Side-chain substitutions in a minibinder against a MORN repeat protein

The target is a MORN repeat protein from unclassified Eubacteriales, possibly a single domain of it.

Target sequence: MLQYKELFYDNGKKKYLGEVNDKNKCHGKGKAFYYNSNVAYEGEYRESKFNGTGKMFYIDGKIAYQGEFFNNMKHGVGKLYTVNGTLIYEGEFLNDVKHGYGREYSKDTGEVIYQGKYENNKRDINIEIKYENNKRIAII

Starting binder sequence: MTEKMQKYYEKNKEALDRVDEEKVKELVEEAEKKGYDTNNPDDIMYVLAVVLLVLWSEQAEKER

Here is the predicted structure of the unmutated complex.
């Protein structure tokens, strides 16, 4: 059975707004906050771990990751951002590593610099697709 | 922790009201094993955010 709870830091600022299970662990939908009051995570929890769809934020409040999680790990389809708010990767993850099909962006130009398969954060050489000026130029 | 990771940690450790620094070190070392680059600012800040939220969860469970 899930209950809605509001938890606060010792300075009175919000710590957690969301659902908890019978063990008082974050479970279901919730919003967690850093001590500076910035949102840290918003999304689904299971047993106090990110699990399901969610958004994770850097300490300064900028989006860090949006997508699927399993046990606090990026897992499934998601979007990863730099500290400056630039999208750098969109695609599949397996336990925090790029794995499966994905698209990588230049943080300087915003252009796609790779689209293809990854294994353990590494581009799969056999199916690499290169782009130049957002135009497909090669498959390696 | 690298010197660069340590600098970023010191700037941001108040993102929780208190942290166990030995656990921070352990979790950062686990992140390095996963391939995070603790000299890359994007990776540094991501790892710090995850580490702090994991410790956040552990502290919340103890208070209940």
């Amino acid at each position: 059975m899930l209950q809605y709870k509001e938890l606060f830091y010792d300075n009175g600022k919000k710590k957690y707004l969301g659902e908890v299970n019978d063990k008082n662990k974050c479970h279901g939908k919730g919003k967690a906050f850093y001590y500076n009051s910035n949102v840290a995570y918003e999304g689904e929890y299971r047993e106090s771990k990110f699990n399901g769809t969610g958004k994770m934020f850097y300490i300064d409040g900028k989006i860090a990751y949006q997508g699927e999680f399993f046990n606090n790990m990026k897992h499934g389809v998601g979007k990863l951002y730099t500290v400056n708010g630039t999208l750098i990767y969109e695609g599949e993850f397996l336990n925090d590593v790029k794995h499966g099909y994905g698209r990588e962006y230049s943080k300087d130009t915003g252009e796609v610099i790779y689209q293809g398969k990854y294994e353990n954060n590494k581009r799969d050489i056999n199916i690499e697709i290169k782009y130049e000026n957002n135009k497909r130029i090669a498959i390696i | 922790m690298t010197e660069k990771m340590q600098k970023y940690y010191e700037k941001n450790k108040e993102a929780l009201d208190r942290v166990d620094e030995e656990k921070v070190k352990e979790l950062v070392e686990e992140a390095e094993k996963k391939g995070y680059d603790t000299n890359n600012p994007d990776d540094i800040m991501y790892v710090l955010a995850v580490v702090l939220l994991v410790l956040w969860s552990e502290q919340a469970e103890k208070e209940r």

All structures and binding outcomes described here come from computation, not from measurement.

The first candidate puts valine in place of Ala49, a residue in the binder's third helix that only grazes the target's Tyr34, Met56 and Phe57. The substitution is expected to hurt greatly, so the starting design remains the reference, the best design so far and the basis for the next candidate. No reliable bound structure emerges. A branched side chain may be too bulky here, and valine also suits helices less well than alanine.

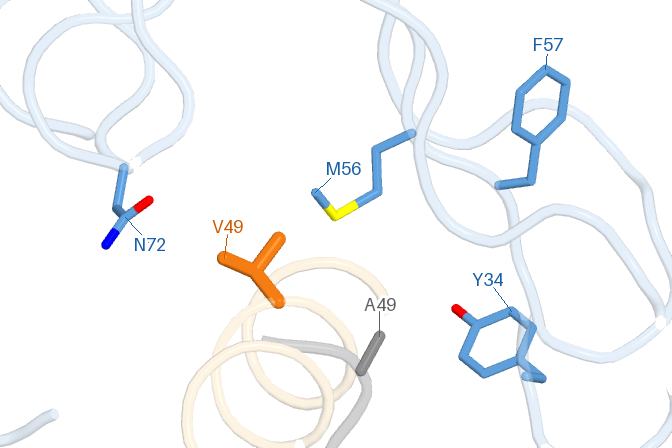
Valine in place of Ala49, with the old side chain gray, the new one orange, and the target's Tyr34, Met56, Phe57 and Asn72 blue. In every panel, a dashed line is a polar contact in that particular model; only those that persist from model to model count as bonds in the text.

The second candidate has leucine in place of both Asp17 and Arg64, two loop residues. Asp17 rests against the target's Tyr35 and Arg64 against its Asn24, each near a like charge, the target's Asp10 and Lys5 respectively. Together the substitutions are expected to hurt, and neither is kept. The binder's placement becomes uncertain, leaving the loss unexplained.

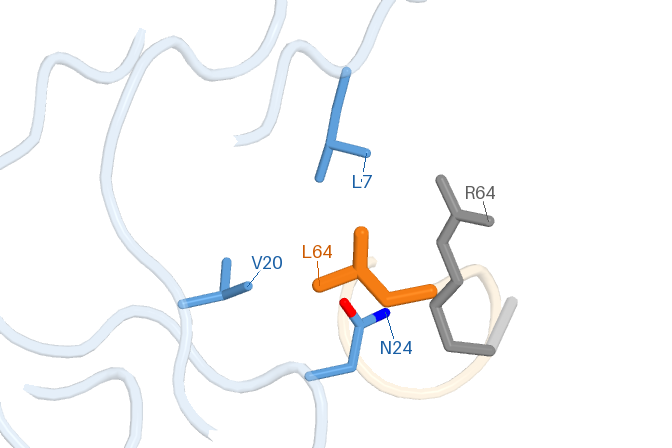
Leucine in place of Arg64, overlaid on the reference pose near the target's Leu7, Val20 and Asn24.

Next come tryptophan in place of Asp17, beside the target's Tyr35, and leucine in place of Asp42. From the third helix, Asp42 touches the target's Thr82, hydrogen bonds to its Val83 backbone and forms a salt bridge with its Lys107. This pair is expected to hurt severely, and it yields no dependable complex. Leucine cannot make those polar interactions, though either substitution could be responsible.

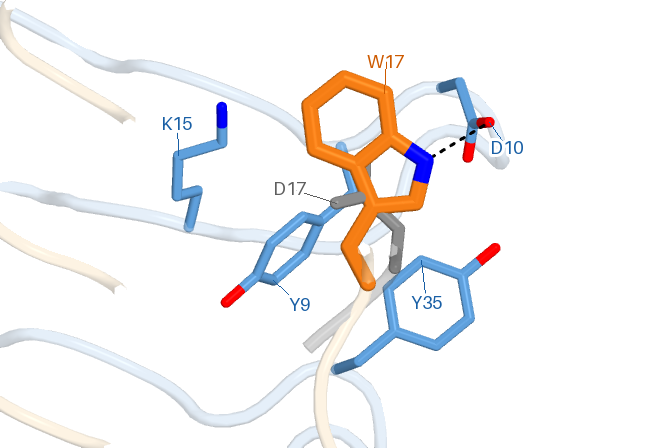
Tryptophan in place of Asp17, near the target's Tyr9, Asp10, Lys15 and Tyr35.

Another candidate combines glycine in place of Asp17, again at the target's Tyr35, with methionine in place of Ala60, a third-helix residue that scarcely reaches the target's Lys15. It is expected to help greatly and becomes the reference. Met60 lies against the target's Leu7, Lys15, Tyr16 and Cys26, while Gly17 only brushes Tyr35. Added nonpolar packing and relief of the repulsion from the target's Asp10 may both contribute, although the binder's Asp42 and Trp56 lose hydrogen bonds.

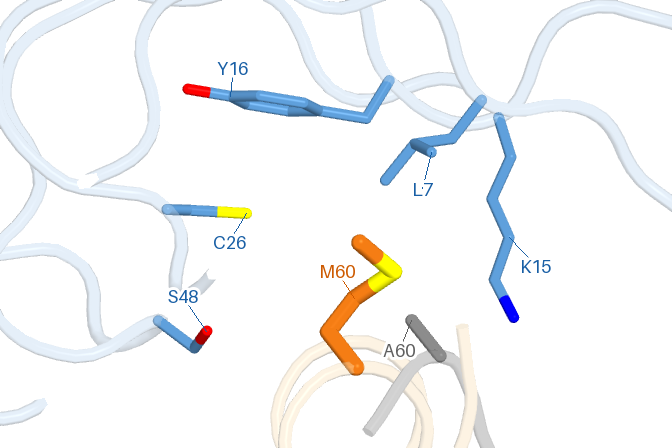
Methionine in place of Ala60, among the target's Leu7, Lys15, Tyr16 and Cys26.

Leucine in place of Tyr46 now comes with asparagine in place of Arg64. Tyr46, in the third helix, contacts the target's Met56, Tyr58 and Leu80 and both touches and hydrogen bonds to its Lys74. Arg64 by now just skims the target's Asn24. The combination is expected to help, and both substitutions are carried forward. Leu46 retains only the Leu80 contact, and Asn64 lightly meets the target's Lys23 and Lys25. These sparser contacts do not explain the gain.

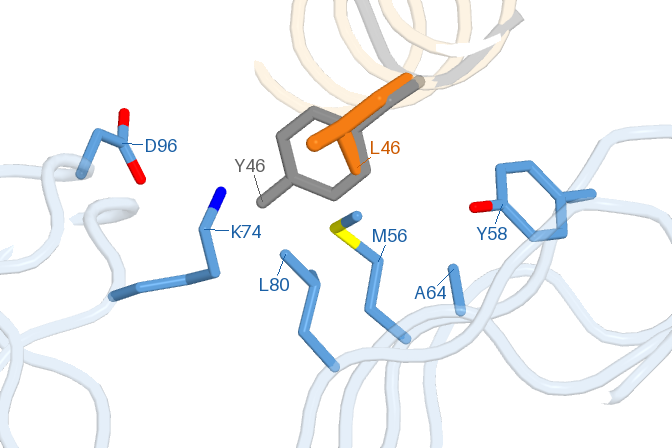
Leucine in place of Tyr46, facing the target's Met56, Tyr58, Lys74 and Leu80.

In the same helix, a candidate places aspartate in place of Leu53 and tyrosine in place of Gln59. Leu53 nestles among the target's Ala40, Phe50 and Met56, and Gln59 hydrogen bonds to its Lys15. The changes are expected to hurt badly, with no trustworthy binding arrangement. Burying a carboxylate in a hydrophobic patch is a likely cause, though the tyrosine may share the blame.

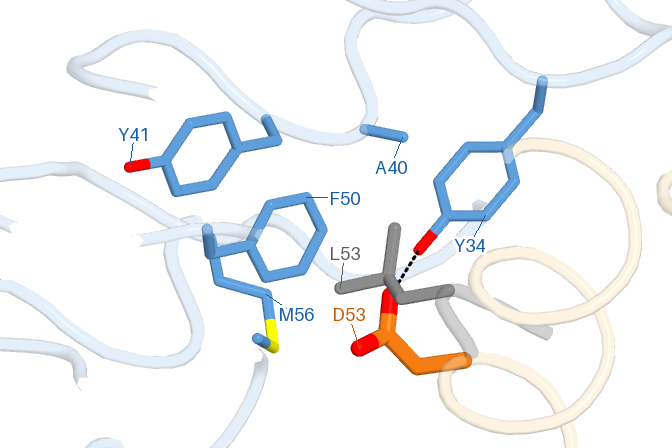
Aspartate in place of Leu53, near the target's Ala40, Tyr41, Phe50 and Met56.

The following candidate has valine in place of Ser57 and arginine in place of Met60. Ser57, also in the third helix, hydrogen bonds to the target's Asn72 and Ser48 backbone, while Met60 covers the patch around the target's Lys15. This is expected to hurt a great deal. The binder adopts a different pose, with Val57 grazing the target's Met56 and Arg60 near the like-charged Lys15. Both the missing hydroxyl and charge repulsion could matter.

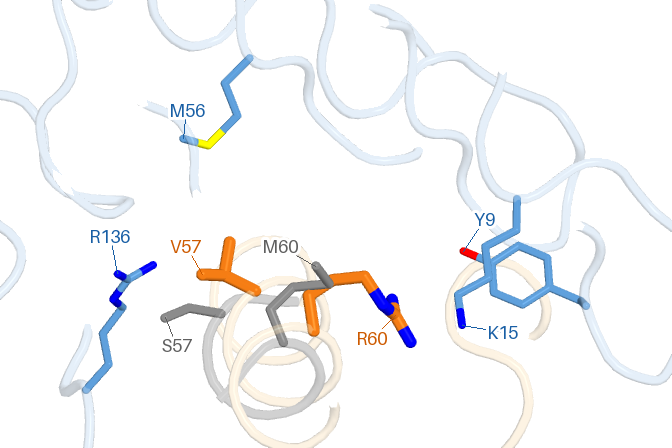
Arginine in place of Met60 and valine in place of Ser57, with the earlier binder overlaid on the candidate's pose near the target's Tyr9, Lys15, Met56 and Arg136.

Leucine in place of Gly17 is then paired with isoleucine in place of Gln59. The glycine hardly contacts the target's Tyr35, and the glutamine hydrogen bonds to its Lys15. These substitutions are expected to hurt heavily, and the reference stands. Isoleucine cannot supply that bond, but without a credible model of the complex the cause stays open.

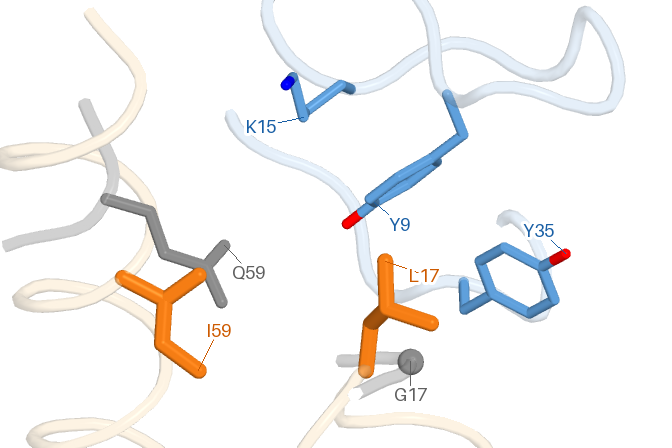
Leucine in place of Gly17 and isoleucine in place of Gln59, with the target's Tyr9, Lys15 and Tyr35.

The next candidate carries methionine in place of Leu53, which sits on the target's Ala40, Phe50 and Met56, and threonine in place of Ser57, which bonds to its Ser48 and Asn72. The pair is expected to hurt greatly. Met53 no longer reaches Met56. Thr57 touches Ser48 and Phe50 and keeps the Asn72 bond, but loses the bond to the Ser48 backbone. That interaction may need a geometry that even an extra methyl group disturbs.

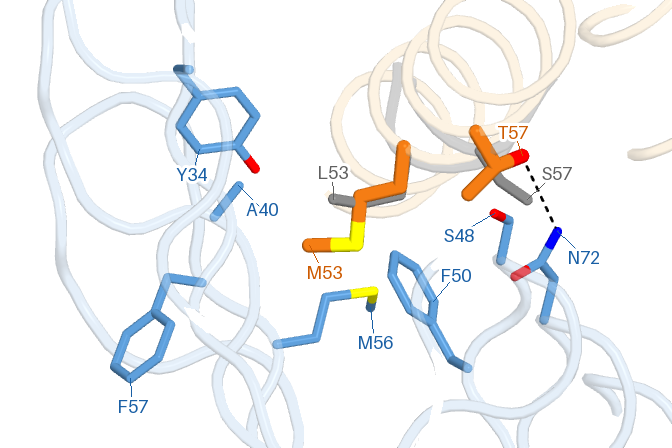
Methionine in place of Leu53 and threonine in place of Ser57, near the target's Ala40, Ser48, Phe50, Met56 and Asn72.

Glycine in place of Ser57 is tested alone, at the same hydrogen-bonding site between the target's Ser48 and Asn72. It is expected to hurt severely. Gly57 makes only faint contact with Ser48, and the binder's Trp56 and Gln59 lose their hydrogen bonds to the target's Lys15. This candidate isolates the importance of the serine, whose hydroxyl probably holds the helix in position. Glycine's flexibility may add to the cost.

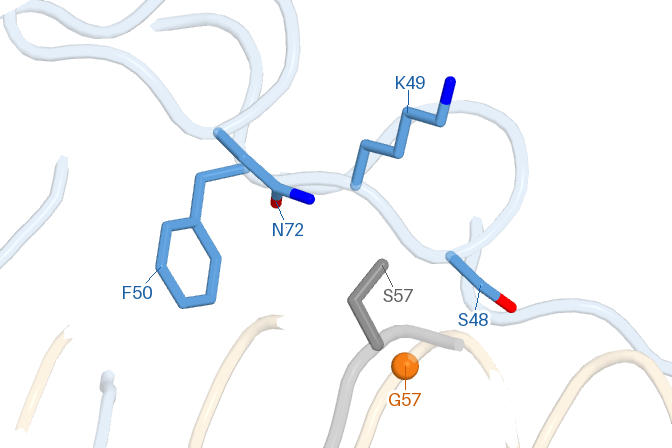
Glycine in place of Ser57, beside the target's Ser48, Lys49, Phe50 and Asn72.

Asparagine in place of Asp42 comes next, along with arginine in place of Leu53. In the reference, Asp42 pairs with the target's Lys107, and Leu53 contacts its Ala40, Phe50 and Met56. The candidate is expected to hurt badly. Asn42 gains hydrogen bonds to the target's Tyr58 and Val83 backbone, and Arg53 bonds to its Asn72 backbone and forms a salt bridge with its Asp96. These additions apparently cannot offset the lost Lys107 salt bridge, a charge at the hydrophobic patch, or both.

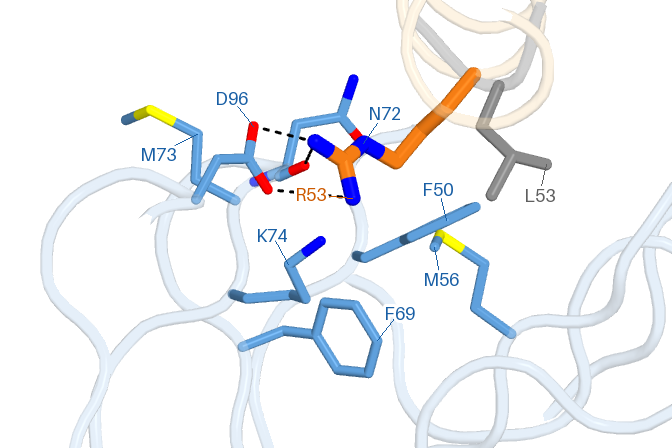
Arginine in place of Leu53, among the target's Phe50, Met56, Asn72 and Asp96.

Phenylalanine in place of Leu52 changes a third-helix residue that leans on the target's Tyr34 and Ile59. It is expected to help, and this candidate takes over as the reference. Phe52 spreads across the target's Phe33, Tyr34, Tyr35 and Ala40, while the binder's Leu16 picks up contact with Ile59. A broad ring probably fits this aromatic stretch better than leucine does, and as the only substitution it earns the credit.

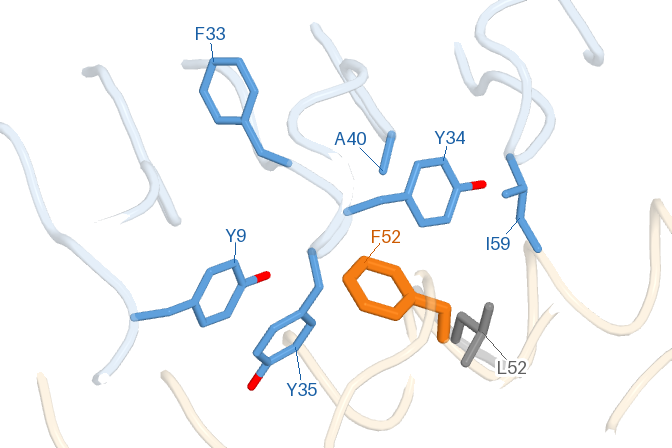
Phenylalanine in place of Leu52, with the target's Phe33, Tyr34, Tyr35, Ala40 and Ile59.

A further candidate has tryptophan in place of Phe52, on that aromatic stretch, and phenylalanine in place of Leu16, the first-helix residue against the target's Ile59. Little change in binding is expected, so the reference stays. Trp52 exchanges the target's Tyr35 for its Ala32, and Phe16 only skims Tyr35 and Ile59. The larger rings seem to rearrange the packing without improving it, although opposing effects could also cancel.

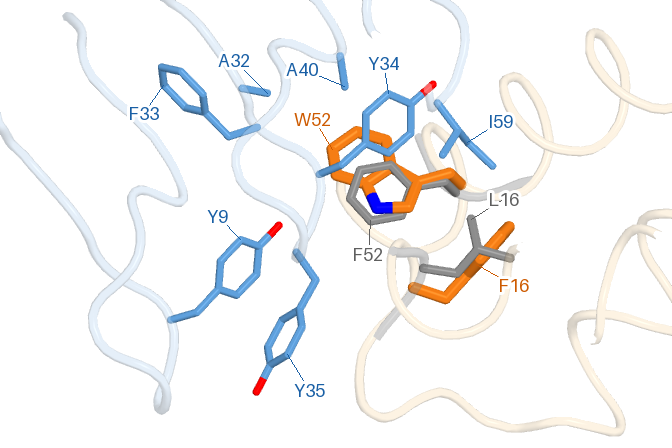
Tryptophan in place of Phe52 and phenylalanine in place of Leu16, near the target's Ala32, Phe33, Tyr34, Tyr35 and Ile59.

Glutamate in place of Leu46 alters a side chain that now touches the target's Met56, Tyr58 and Leu80. It is expected neither to help nor to hurt appreciably, and is not adopted. Glu46 gives up that packing for a salt bridge with the target's Lys74. The trade appears roughly even, perhaps because this position can reach both a nonpolar surface and a positive charge.

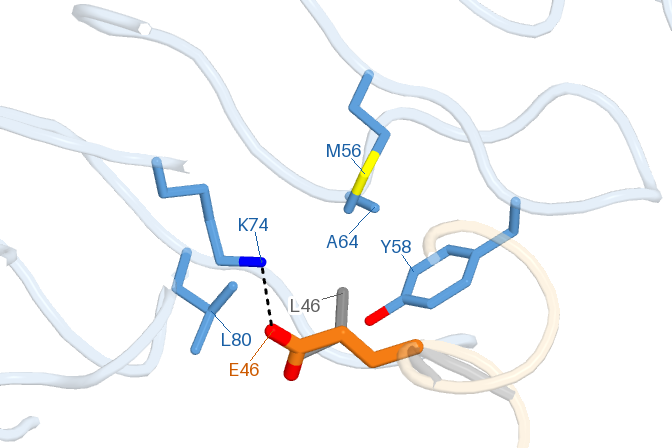
Glutamate in place of Leu46, facing the target's Met56, Tyr58, Lys74 and Leu80.

Isoleucine then goes in place of both Gly17 and the third helix's Pro41, which lightly brush the target's Tyr35 and Val83 respectively. Predicted binding stays about level, and the reference is retained. Ile17 settles against Tyr35 as the binder's Phe52 loses contact with it, and Ile41 remains marginal, suggesting little net gain in packing. Bulk at binder position 17 is thus not enough to explain the earlier losses involving leucine or tryptophan there.

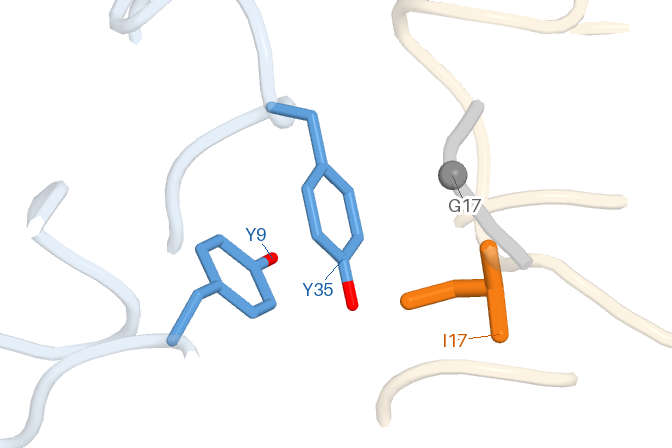
Isoleucine in place of Gly17, beside the target's Tyr9 and Tyr35.

Another candidate brings leucine in place of Gly35, a loop residue just reaching the target's Asn120 and Asn121, and glutamine in place of Ser57, which bonds to the target's Ser48 and Asn72 and now touches its Phe50. The two are expected to hurt. Gln57 keeps Phe50 and Asn72 but not the Ser48 backbone bond. Leu35 finds no lasting partner, and its neighbors Lys34 and Tyr36 lose hydrogen bonds to the target's backbone at Asn95 and Asp96. Either disturbance could account for the result.

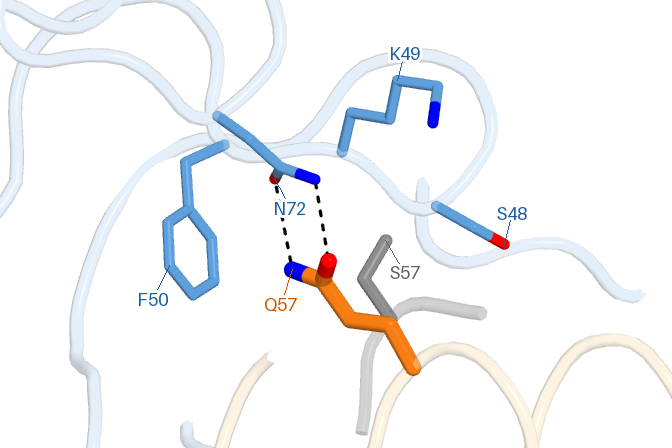
Glutamine in place of Ser57, near the target's Ser48, Lys49, Phe50 and Asn72.

Lysine in place of Met45 is combined with methionine in place of Leu53. Met45, in the third helix, contacts the target's Tyr58, Ile59 and Val83, and Leu53 its Ala40, Tyr41, Phe50 and Met56. The pair is expected to make little difference and is not kept. Lys45 still meets Tyr58 and Val83, probably through its hydrocarbon stem, and Met53 loses only Ala40. Methionine's apparent tolerance here points to Thr57 as the likelier problem in their earlier pairing, although the reference has since changed.

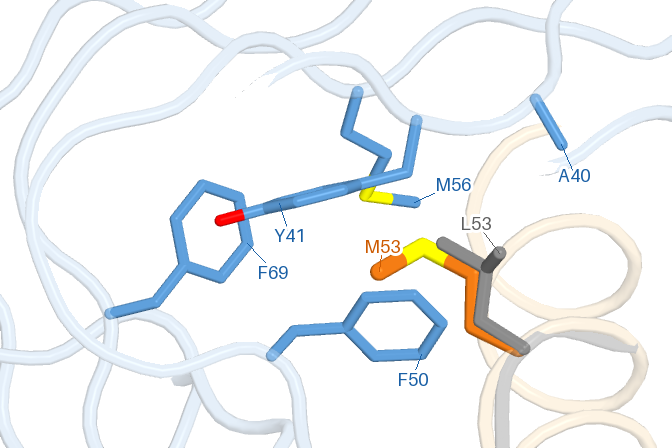
Methionine in place of Leu53, among the target's Ala40, Tyr41, Phe50 and Met56.

The best design overall is the reference that introduced Phe52. It has glycine in place of Asp17, leucine in place of Tyr46, phenylalanine in place of Leu52, methionine in place of Ala60 and asparagine in place of Arg64. Together these are expected to help greatly relative to the start, and the interface is predicted with confidence.

Final binder sequence: MTEKMQKYYEKNKEALGRVDEEKVKELVEEAEKKGYDTNNPDDIMLVLAVVFLVLWSEQMEKEN

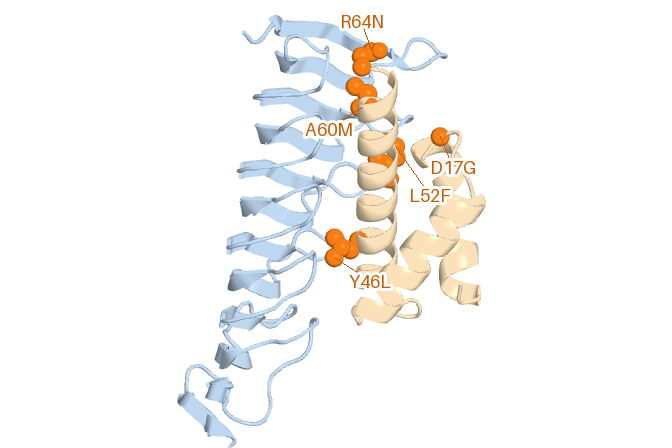
The final complex, with the target pale blue, the binder pale orange and the side chains that differ from the start as orange spheres.

The predictions favor a binder whose third helix lays nonpolar side chains across the target's strands and adjoining loops. They prefer an aromatic ring at binder position 52, against the target's Phe33 to Tyr35, and leucine or perhaps methionine at 53, against its Phe50 and Met56. The binder's Trp56, never varied, sits among the target's Tyr9, Lys15, Tyr16 and Cys26. Methionine at 60, by the target's Lys15, is favored jointly with glycine at 17. Position 46 accepts leucine for packing or glutamate for a salt bridge.

The predictions also favor keeping the binder's small Ala49 and its Ser57, since every replacement of that serine loses the bond to the target's Ser48 backbone and occurs in a candidate expected to bind less well. On the less certain evidence of paired substitutions, they favor retaining Asp42 opposite the target's Lys107, and avoiding either charge at binder position 53 or a positive charge at 60.